# Antibody variants against a Parasphingorhabdus DUF3489 domain-containing protein

Target: MTEQTENTIKHPEKGTRAAQLVAMLKRKQGATLADILKATAWKPHTARAALTGIRKRGFEIASEKPEGKERTYRISGEGA

Starting antibody Fv, numbered sequentially along each chain: VH: EVQLVESGGGLVQPGGSLRLSCAASGFDLDEQAMHWVRQAPGKGLEWIGEIFAELGYLNVHEKFKDRFTISVDKAKNSAYLQMNSLRAEDTAVYYCTRVNIDIDEEGEPYVWGQGTLVTVSS VL: DIQLTQSPSSLSASVGDRVTITCRASESLSFFDYLFLQWYQQKPGKAPKLLIYAASNLASGVPSRFSGSGSGTDFTLTISSLQPEDFATYYCQQDLDPYTFGQGTKLEIK

Predicted structure:
């Protein structure tokens, strides 16, 4: 029996760019925009749109902007 | 309040040069993807290029690469479009735009300035 | 560059009419379930005004009579009941790679 949560996550298929991004964001250190661009060769606004798209799939993406440093994005949970 | 104000347009002769400015307020321009777009009289919109200064990212369309450059001055919170070897077909209104698809920031992801007119004529 | 073709290039309509404008892309504008398609309204002497972003999201301050739909390569801007201030030129724009604009659709009073 599969329970469906209120925040249903649409998980990406393996081997897709979405799966790659989710994996980067699940790392303990998360990822900066520069990290994402280096790994993917995407353009900056495309990477920002990809983050928005991952959030719209139901992932909880946290962000933190340390003083004088780039913003870091991290998935802190998946829901059920 | 987020605003972009272009300036520096005017009349210039063919073969001349002109530098356009895009002054930003309400955000740090070097932390955003900034674009230049132009529109010739009675024509559609044409993308020129983009810069994301904090990331060292610059992309100018191949059509303009040999004559136009884009830069940012963080201290003045401004972007610039340097245009060289101007031709009559470069006559247009030039716009700067900001694209901010930040998942945590509210507000419009696409912001435009009012435009500045460049006329290239003998 | 990704080509955007708008249809029609121009049309005449009366106040109160329902108007539909289409934009077809030469390749899919979907990336991470984000649709990289915007609609702009432009009046003479003015900068383009954002109406719709990400295919279907209404920009702030834009009347609810404007709506956007579509996916993949085919997108539609709809004005449900045309008002006098809606007579303008409309552009679709993609920002997946890099930026391109449709050729525009001029909407005129009939």
């Amino acid at each position: 029996m599969t329970e469906q949560t209120e925040n249903t996550i649409k998980h990406p298929e393996k081997g897709t760019r979405a799966a790659q991004l989710v994996a980067m964001l699940k790392r303990k250190q998360g990822a900066t925009l520069a990290d994402i661009l280096k790994a993917t060769a995407w353009k900056p606004h495309t990477a920002r749109a990809a983050l928005t798209g991952i959030r719209k799939r139901g992932f909880e993406i946290a962000s933190e902007k340390p003083e004088g440093k780039e913003r870091t994005y991290r998935i802190s949970g998946e829901g059920a | 309040e987020v605003q972009l104000v272009e300036s520096g347009g005017g009349l210039v002769q063919p073969g001349g040069s002109l530098r356009l400015s895009c002054a930003a307020s309400g955000f740090d321009l070097d932390e955003q993807a900034m674009h230049w777009v132009r529109q010739a009289p009675g024509k559609g919109l044409e993308w020129i290029g983009e810069i994301f200064a904090e990331l060292g990212y610059l992309n100018v369309h191949e059509k303009f690469k040999d004559r136009f450059t884009i830069s940012v001055d963080k201290a003045k919170n401004s972007a610039y479009l340097q245009m060289n070897s101007l031709r009559a077909e470069d006559t247009a209104v030039y716009y700067c735009t900001r694209v901010n698809i930040d998942i945590d920031e509210e507000g419009e992801p696409y912001v435009w300035g009012q435009g500045t007119l460049v006329t290239v004529s003998s | 560059d990704i080509q955007l073709t708008q249809s029609p290039s121009s049309l005449s309509a009366s106040v109160g009419d329902r108007v539909t404008i289409t934009c077809r892309a030469s390749e899919s504008l979907s990336f991470f379930d984000y649709l990289f398609l915007q609609w702009y309204q432009q009046k003479p002497g003015k900068a383009p005004k954002l109406l719709i972003y990400a295919a279907s999201n209404l920009a702030s301050g834009v009347p609810s009579r404007f709506s956007g739909s579509g996916s993949g390569t085919d997108f539609t801007l709809t004005i449900s009941s045309l008002q006098p201030e809606d007579f303008a030129t409309y552009y679709c724009q993609q920002d997946l790679d890099p930026y391109t604009f449709g050729q525009g659709t001029k909407l005129e009073i009939k």

All structures and binding outcomes here are predictions from modelled interfaces, not measurements.

## Heavy CDR-H3 and neighbouring loops

The variant with heavy V99E, I103N and E105S was expected to be a weaker binder than the starting design. Heavy V99 had touched target H45, and I103 had nestled among target L51, T52, R55, I61 and Y73; E105 had no stable partner. Polar replacements may have spoiled that packing, but the variant could not be placed reliably.

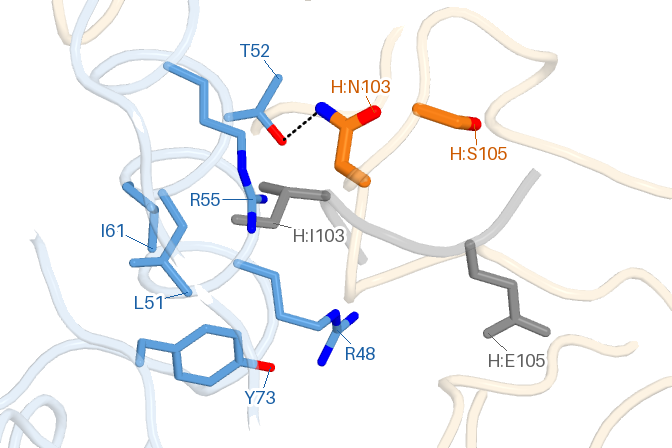
Heavy I103N and E105S near target L51, R55 and Y73, with old side chains gray, new ones orange and target residues blue. Dashes in these pictures mark polar contacts in a single prediction; a bond that most other predictions lack is treated as absent in the text.

Light F32R, in CDR-L1, weakened the modelled interaction. The phenylalanine had lain against target R17, A18, L21, W42, A50 and I54. No dependable structure emerged, but a charge probably suited this largely hydrophobic patch poorly.

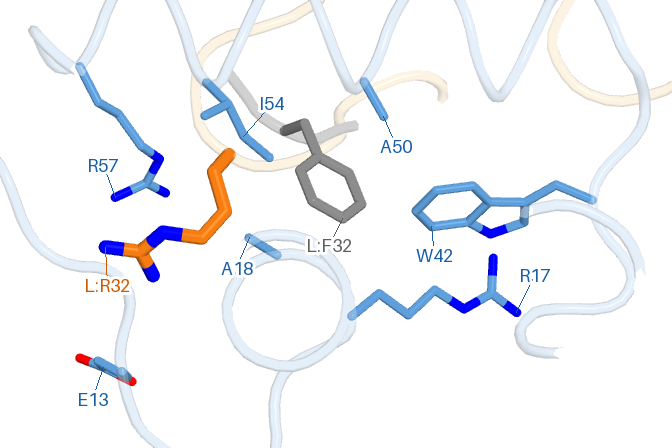
Light F32R near target R17, W42 and I54.

Combining heavy Y57K and I103M with light N57Y was computed to be unfavorable. Heavy Y57 had rested on target P44 and I103 around target L51, while light N57 only grazed target K56. The new binding geometry was uncertain, so no single mutation could be blamed.

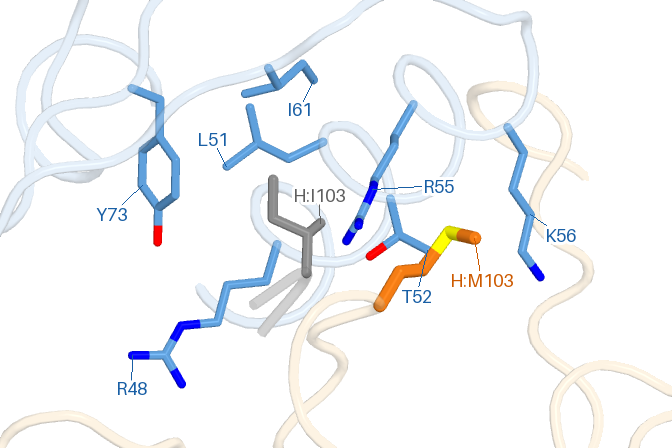
Heavy I103M, overlaid on the earlier complex, near target L51, R55 and Y73.

With heavy E31R, F52L and D104S, the modelled interaction got weaker. Heavy F52 had covered target L33, P44 and R48, the E31 backbone had hydrogen-bonded to target R48, and D104 to target S63. A smaller side chain and added positive charge may have suited this basic surface badly, though the pose was unreliable.

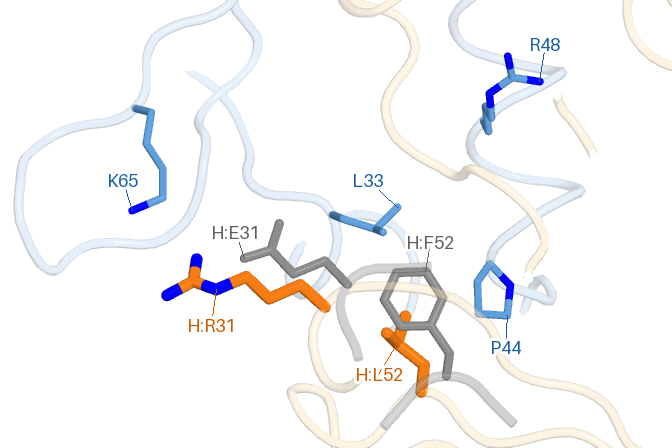
Heavy F52L and E31R near target L33, P44, R48 and K65.

## Light CDR-L1 and CDR-L3

Light D33G, P98D and Y99F together were computed to be favorable, and this variant became the best design so far. Light G33 gave up salt bridges to target K10 and R57, while D98 formed one with target K43. Neither residue at light 99 made a lasting contact. The new charge pair may have outweighed the losses, which included heavy D104's bond to target S63, but its contribution was not isolated.

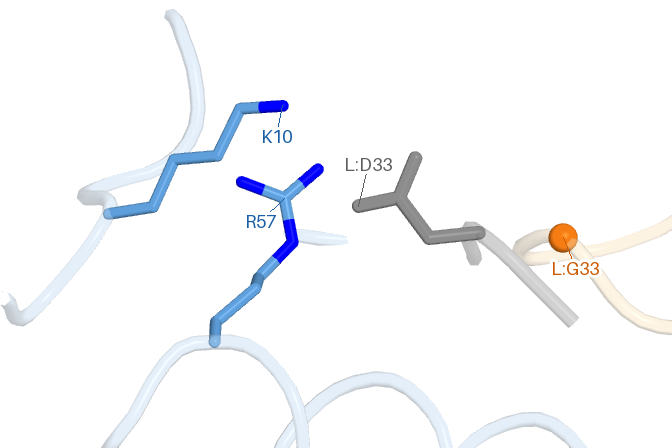
Light D33G near target K10 and R57.

Adding light F36L strengthened the modelled interaction, and the mutation was kept. Phenylalanine had touched target H45, T46 and A49, whereas leucine touched only A49. Elsewhere, heavy E50 paired with target K43, heavy D102 reached target R71, and light F31 met target A50. The smaller side chain perhaps let the surrounding loops settle better.

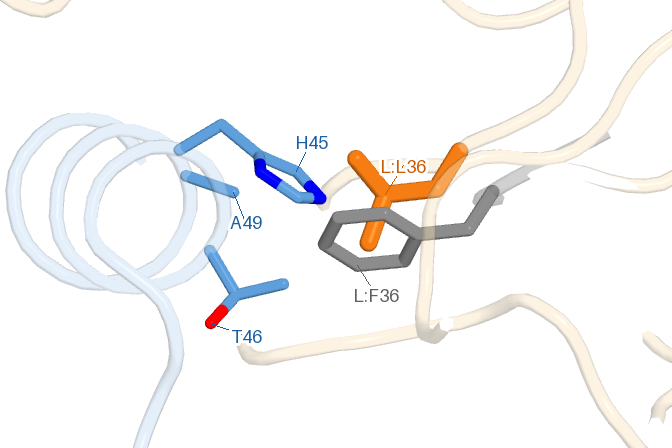
Light F36L near target H45, T46 and A49.

## The heavy-chain side of the interface

Heavy I103Q was expected to bind more weakly than the best design so far. Isoleucine had contacted target R48, L51, R55, I61 and Y73, with a backbone hydrogen bond to R55. Glutamine retained only the packing against R55, suggesting that this pocket needed a nonpolar occupant.

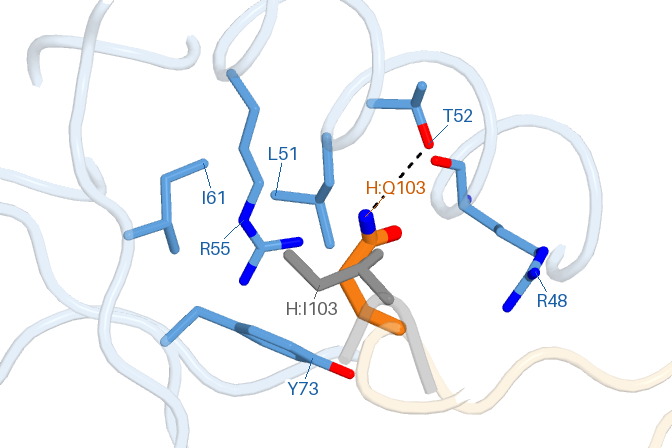
Heavy I103Q near target L51, R55, I61 and Y73.

In CDR-H2, heavy L55F was computed to be unfavorable. The ring kept leucine's contacts with target L33 and A34 and extended to L37 and E70. The contacts did not explain the loss: touching more of the target was not enough.

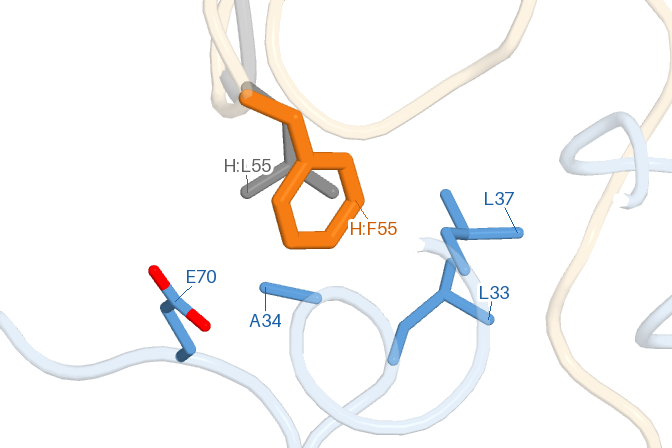
Heavy L55F near target L33, A34, L37 and E70.

## Around target H45 to R55

The modelled interaction became much weaker with heavy Y110E and the light reversions L36F and F99Y. Light L36 had sat against target A49, light F99 had brushed target H45, and heavy Y110 had no consistent contact. Restoring the bulk at light 36 probably contributed, but without a trustworthy pose the size of the drop remained unexplained.

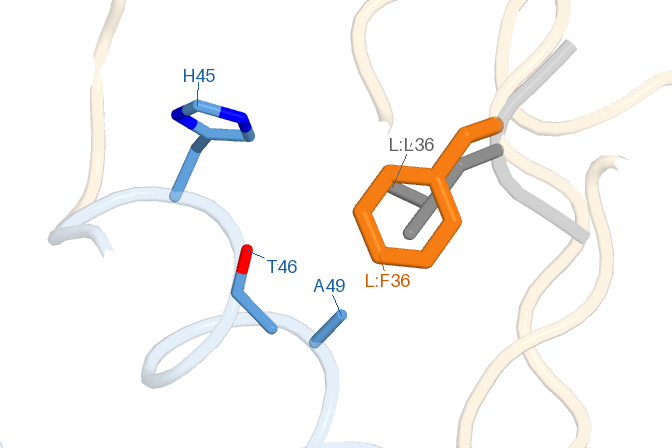
Light L36F near target H45, T46 and A49.

Light Y34R gave a stronger predicted binder and was carried forward. Like tyrosine, arginine lay against target A49 and T52, but it also reached G53 and hydrogen-bonded to T52. The light L96 backbone gained a bond to target T46 as well. These polar contacts may have offset the positive charge now close to target R48.

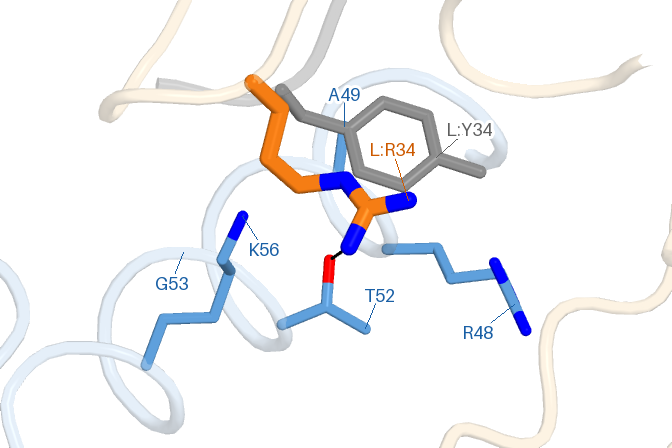
Light Y34R near target R48, A49, T52 and G53.

On its own, heavy V99E was computed to be unfavorable. Glutamate pressed against target H45, which valine had only skimmed, but the salt bridge from heavy E50 to target K43 disappeared. That loss, or the cost of partly burying a charge, could account for the result.

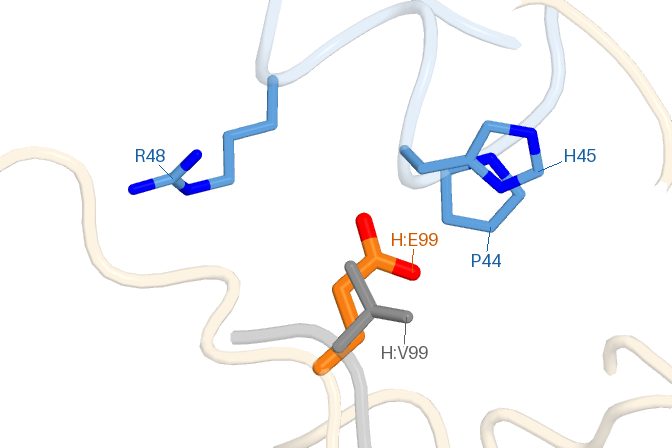
Heavy V99E near target P44, H45 and R48.

A variant carrying heavy I101V and I103N with light L96Y was expected to be a far weaker binder. Heavy V101 touched target L33 and P44 but lacked isoleucine's backbone bond to target Y73. Heavy N103 lost the pocket packing and the backbone bond to target R55, and light Y96 lost the backbone bond to target T46. Each could have contributed, with asparagine echoing the earlier glutamine at heavy 103.

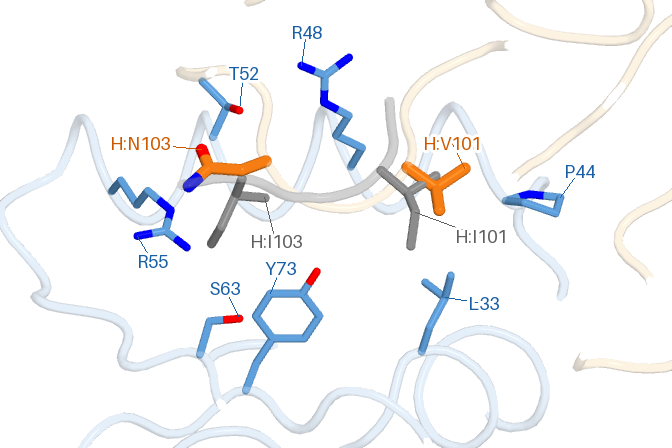
Heavy I103N and I101V near target L33, P44, R55 and Y73.

Heavy Y57W and D104G with light F99L left the modelled interaction about the same, so the best design so far was retained. Tryptophan added target L37 and K43 to the existing P44 contact. Glycine gave up a salt bridge to target R55, and leucine scarcely reached target H45, where phenylalanine had rested. Gains and losses may have cancelled.

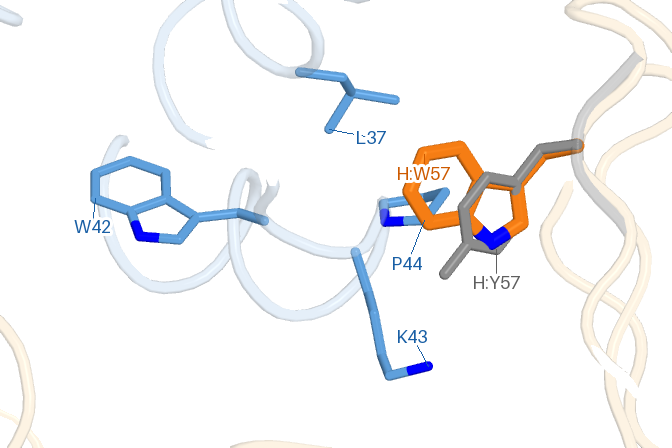
Heavy Y57W near target L37, K43 and P44.

Heavy I101H was computed to be strongly unfavorable. Isoleucine had leaned on target P44 and bonded through its backbone to target Y73. Histidine instead lay against target H45, R48 and A49, and heavy N100 lost its backbone bond to R48. The polar ring apparently shifted CDR-H3, at a cost that new contacts elsewhere did not repay.

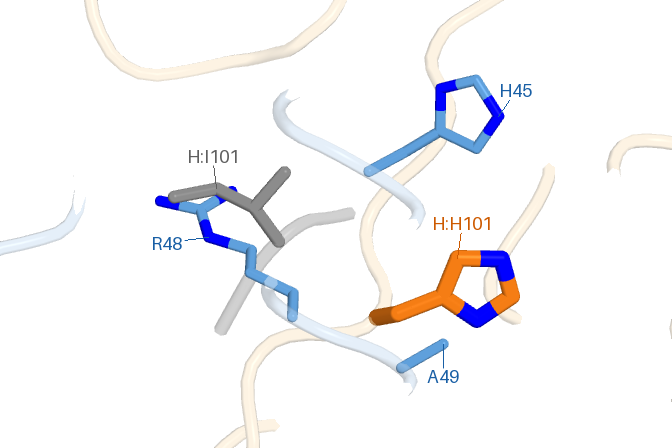
Heavy I101H, with the previous binder overlaid on the new pose, near target H45, R48 and A49.

## The light-chain side of the interface

Light F32V made the modelled interaction weaker. Valine still touched target A18, A50 and I54, but no longer reached R17 or W42. Together with the arginine variant, this suggested that the patch needed both size and hydrophobicity.

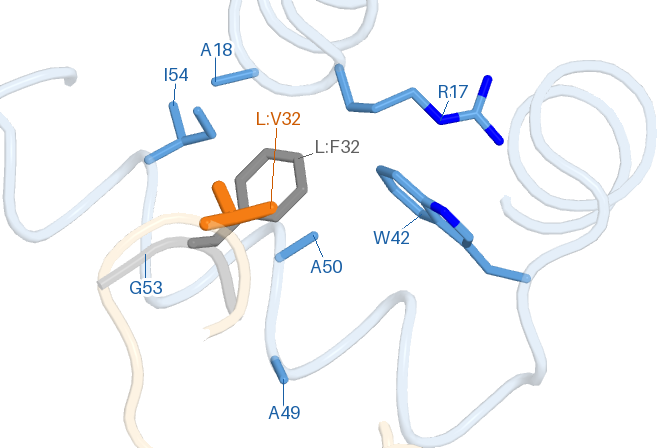
Light F32V near target R17, A18, W42, A50 and I54.

A much weaker binder was expected from heavy D102G and D104K combined with light R34I. The heavy mutations removed salt bridges to target R71 and R55, respectively, and the lysine found no steady partner. Light I34 contacted target G53 and K56 without arginine's hydrogen bond to T52. Stripping acidic residues from this basic interface probably hurt, although the mutations' effects could not be separated.

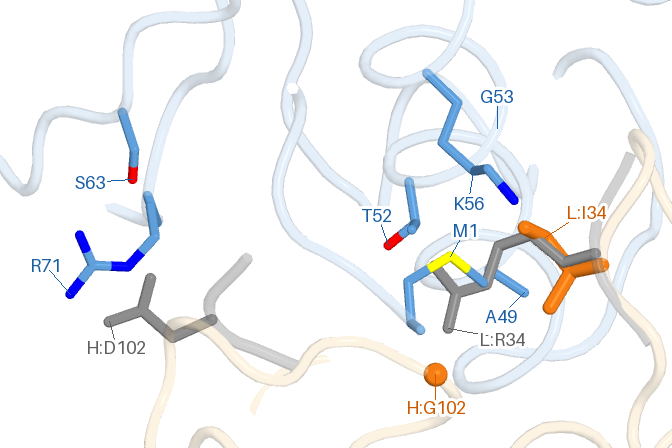
Light R34I and heavy D102G near target T52, G53, K56 and R71.

Light R34S was computed to be roughly neutral, and arginine stayed. Serine dropped the contacts with target A49, T52 and G53, but hydrogen-bonded to target K56 and placed no charge near target R48. Arginine's earlier advantage over tyrosine therefore seemed to require neither its charge nor its length.

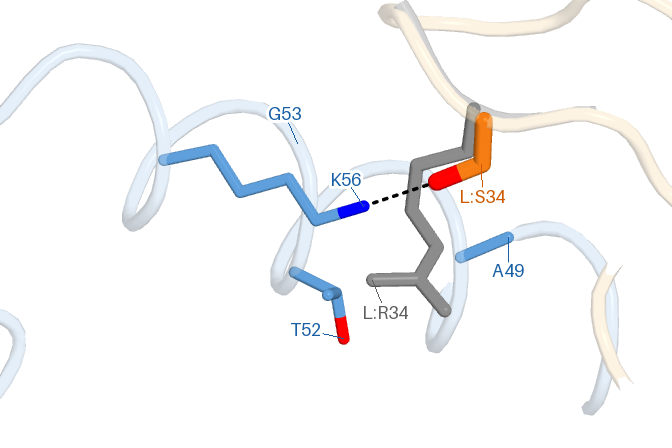
Light R34S near target A49, T52, G53 and K56.

With light F99W, the modelled interaction weakened. Despite its size, tryptophan made only glancing contact with target H45, against which phenylalanine had packed. The larger ring may have fitted this spot poorly.

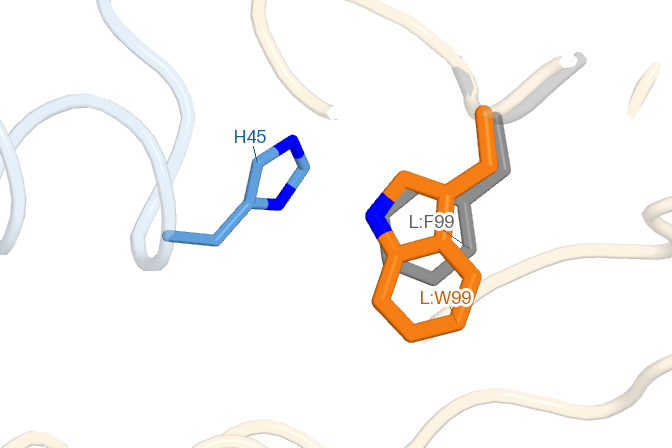
Light F99W near target H45.

## The resulting interface

The best design overall carried light D33G, Y34R, F36L, P98D and Y99F, with the heavy chain unchanged. It was expected to be a far stronger binder than the starting design, and its interface was modelled with confidence.

Final design: VH: EVQLVESGGGLVQPGGSLRLSCAASGFDLDEQAMHWVRQAPGKGLEWIGEIFAELGYLNVHEKFKDRFTISVDKAKNSAYLQMNSLRAEDTAVYYCTRVNIDIDEEGEPYVWGQGTLVTVSS VL: DIQLTQSPSSLSASVGDRVTITCRASESLSFFGRLLLQWYQQKPGKAPKLLIYAASNLASGVPSRFSGSGSGTDFTLTISSLQPEDFATYYCQQDLDDFTFGQGTKLEIK

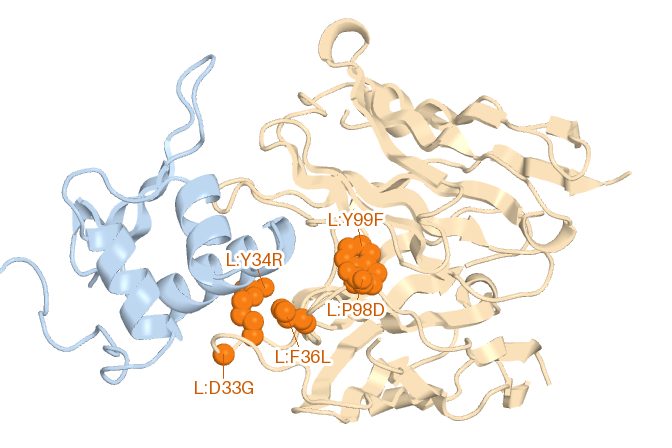
The whole final complex, with the target pale blue, the binder pale orange and side chains that differ from the start shown as orange spheres.

The predictions favored hydrophobic anchors: isoleucine at heavy 103 among target L51, I61 and Y73, isoleucine at heavy 101 on target P44, and phenylalanine at light 32 against target W42 and I54. Polar replacements at these positions were computed to be unfavorable, as was shrinking light 32.

Acidic residues surrounded these anchors in the model: heavy E50 and light D97 and D98 met target K43, heavy E31 and E54 met K65, and heavy D102 and D104 met R71 and R55. None was tested alone, and heavy D104 and light D33 could each be lost in combination without a net predicted penalty.

At light 34, the predictions favored a side chain able to hydrogen-bond to target T52 or K56, with arginine and serine about equal. They preferred leucine to phenylalanine at light 36 and heavy 55, and phenylalanine to tryptophan at light 99. Extra bulk at those positions, and glutamate at heavy 99, were the other changes to avoid.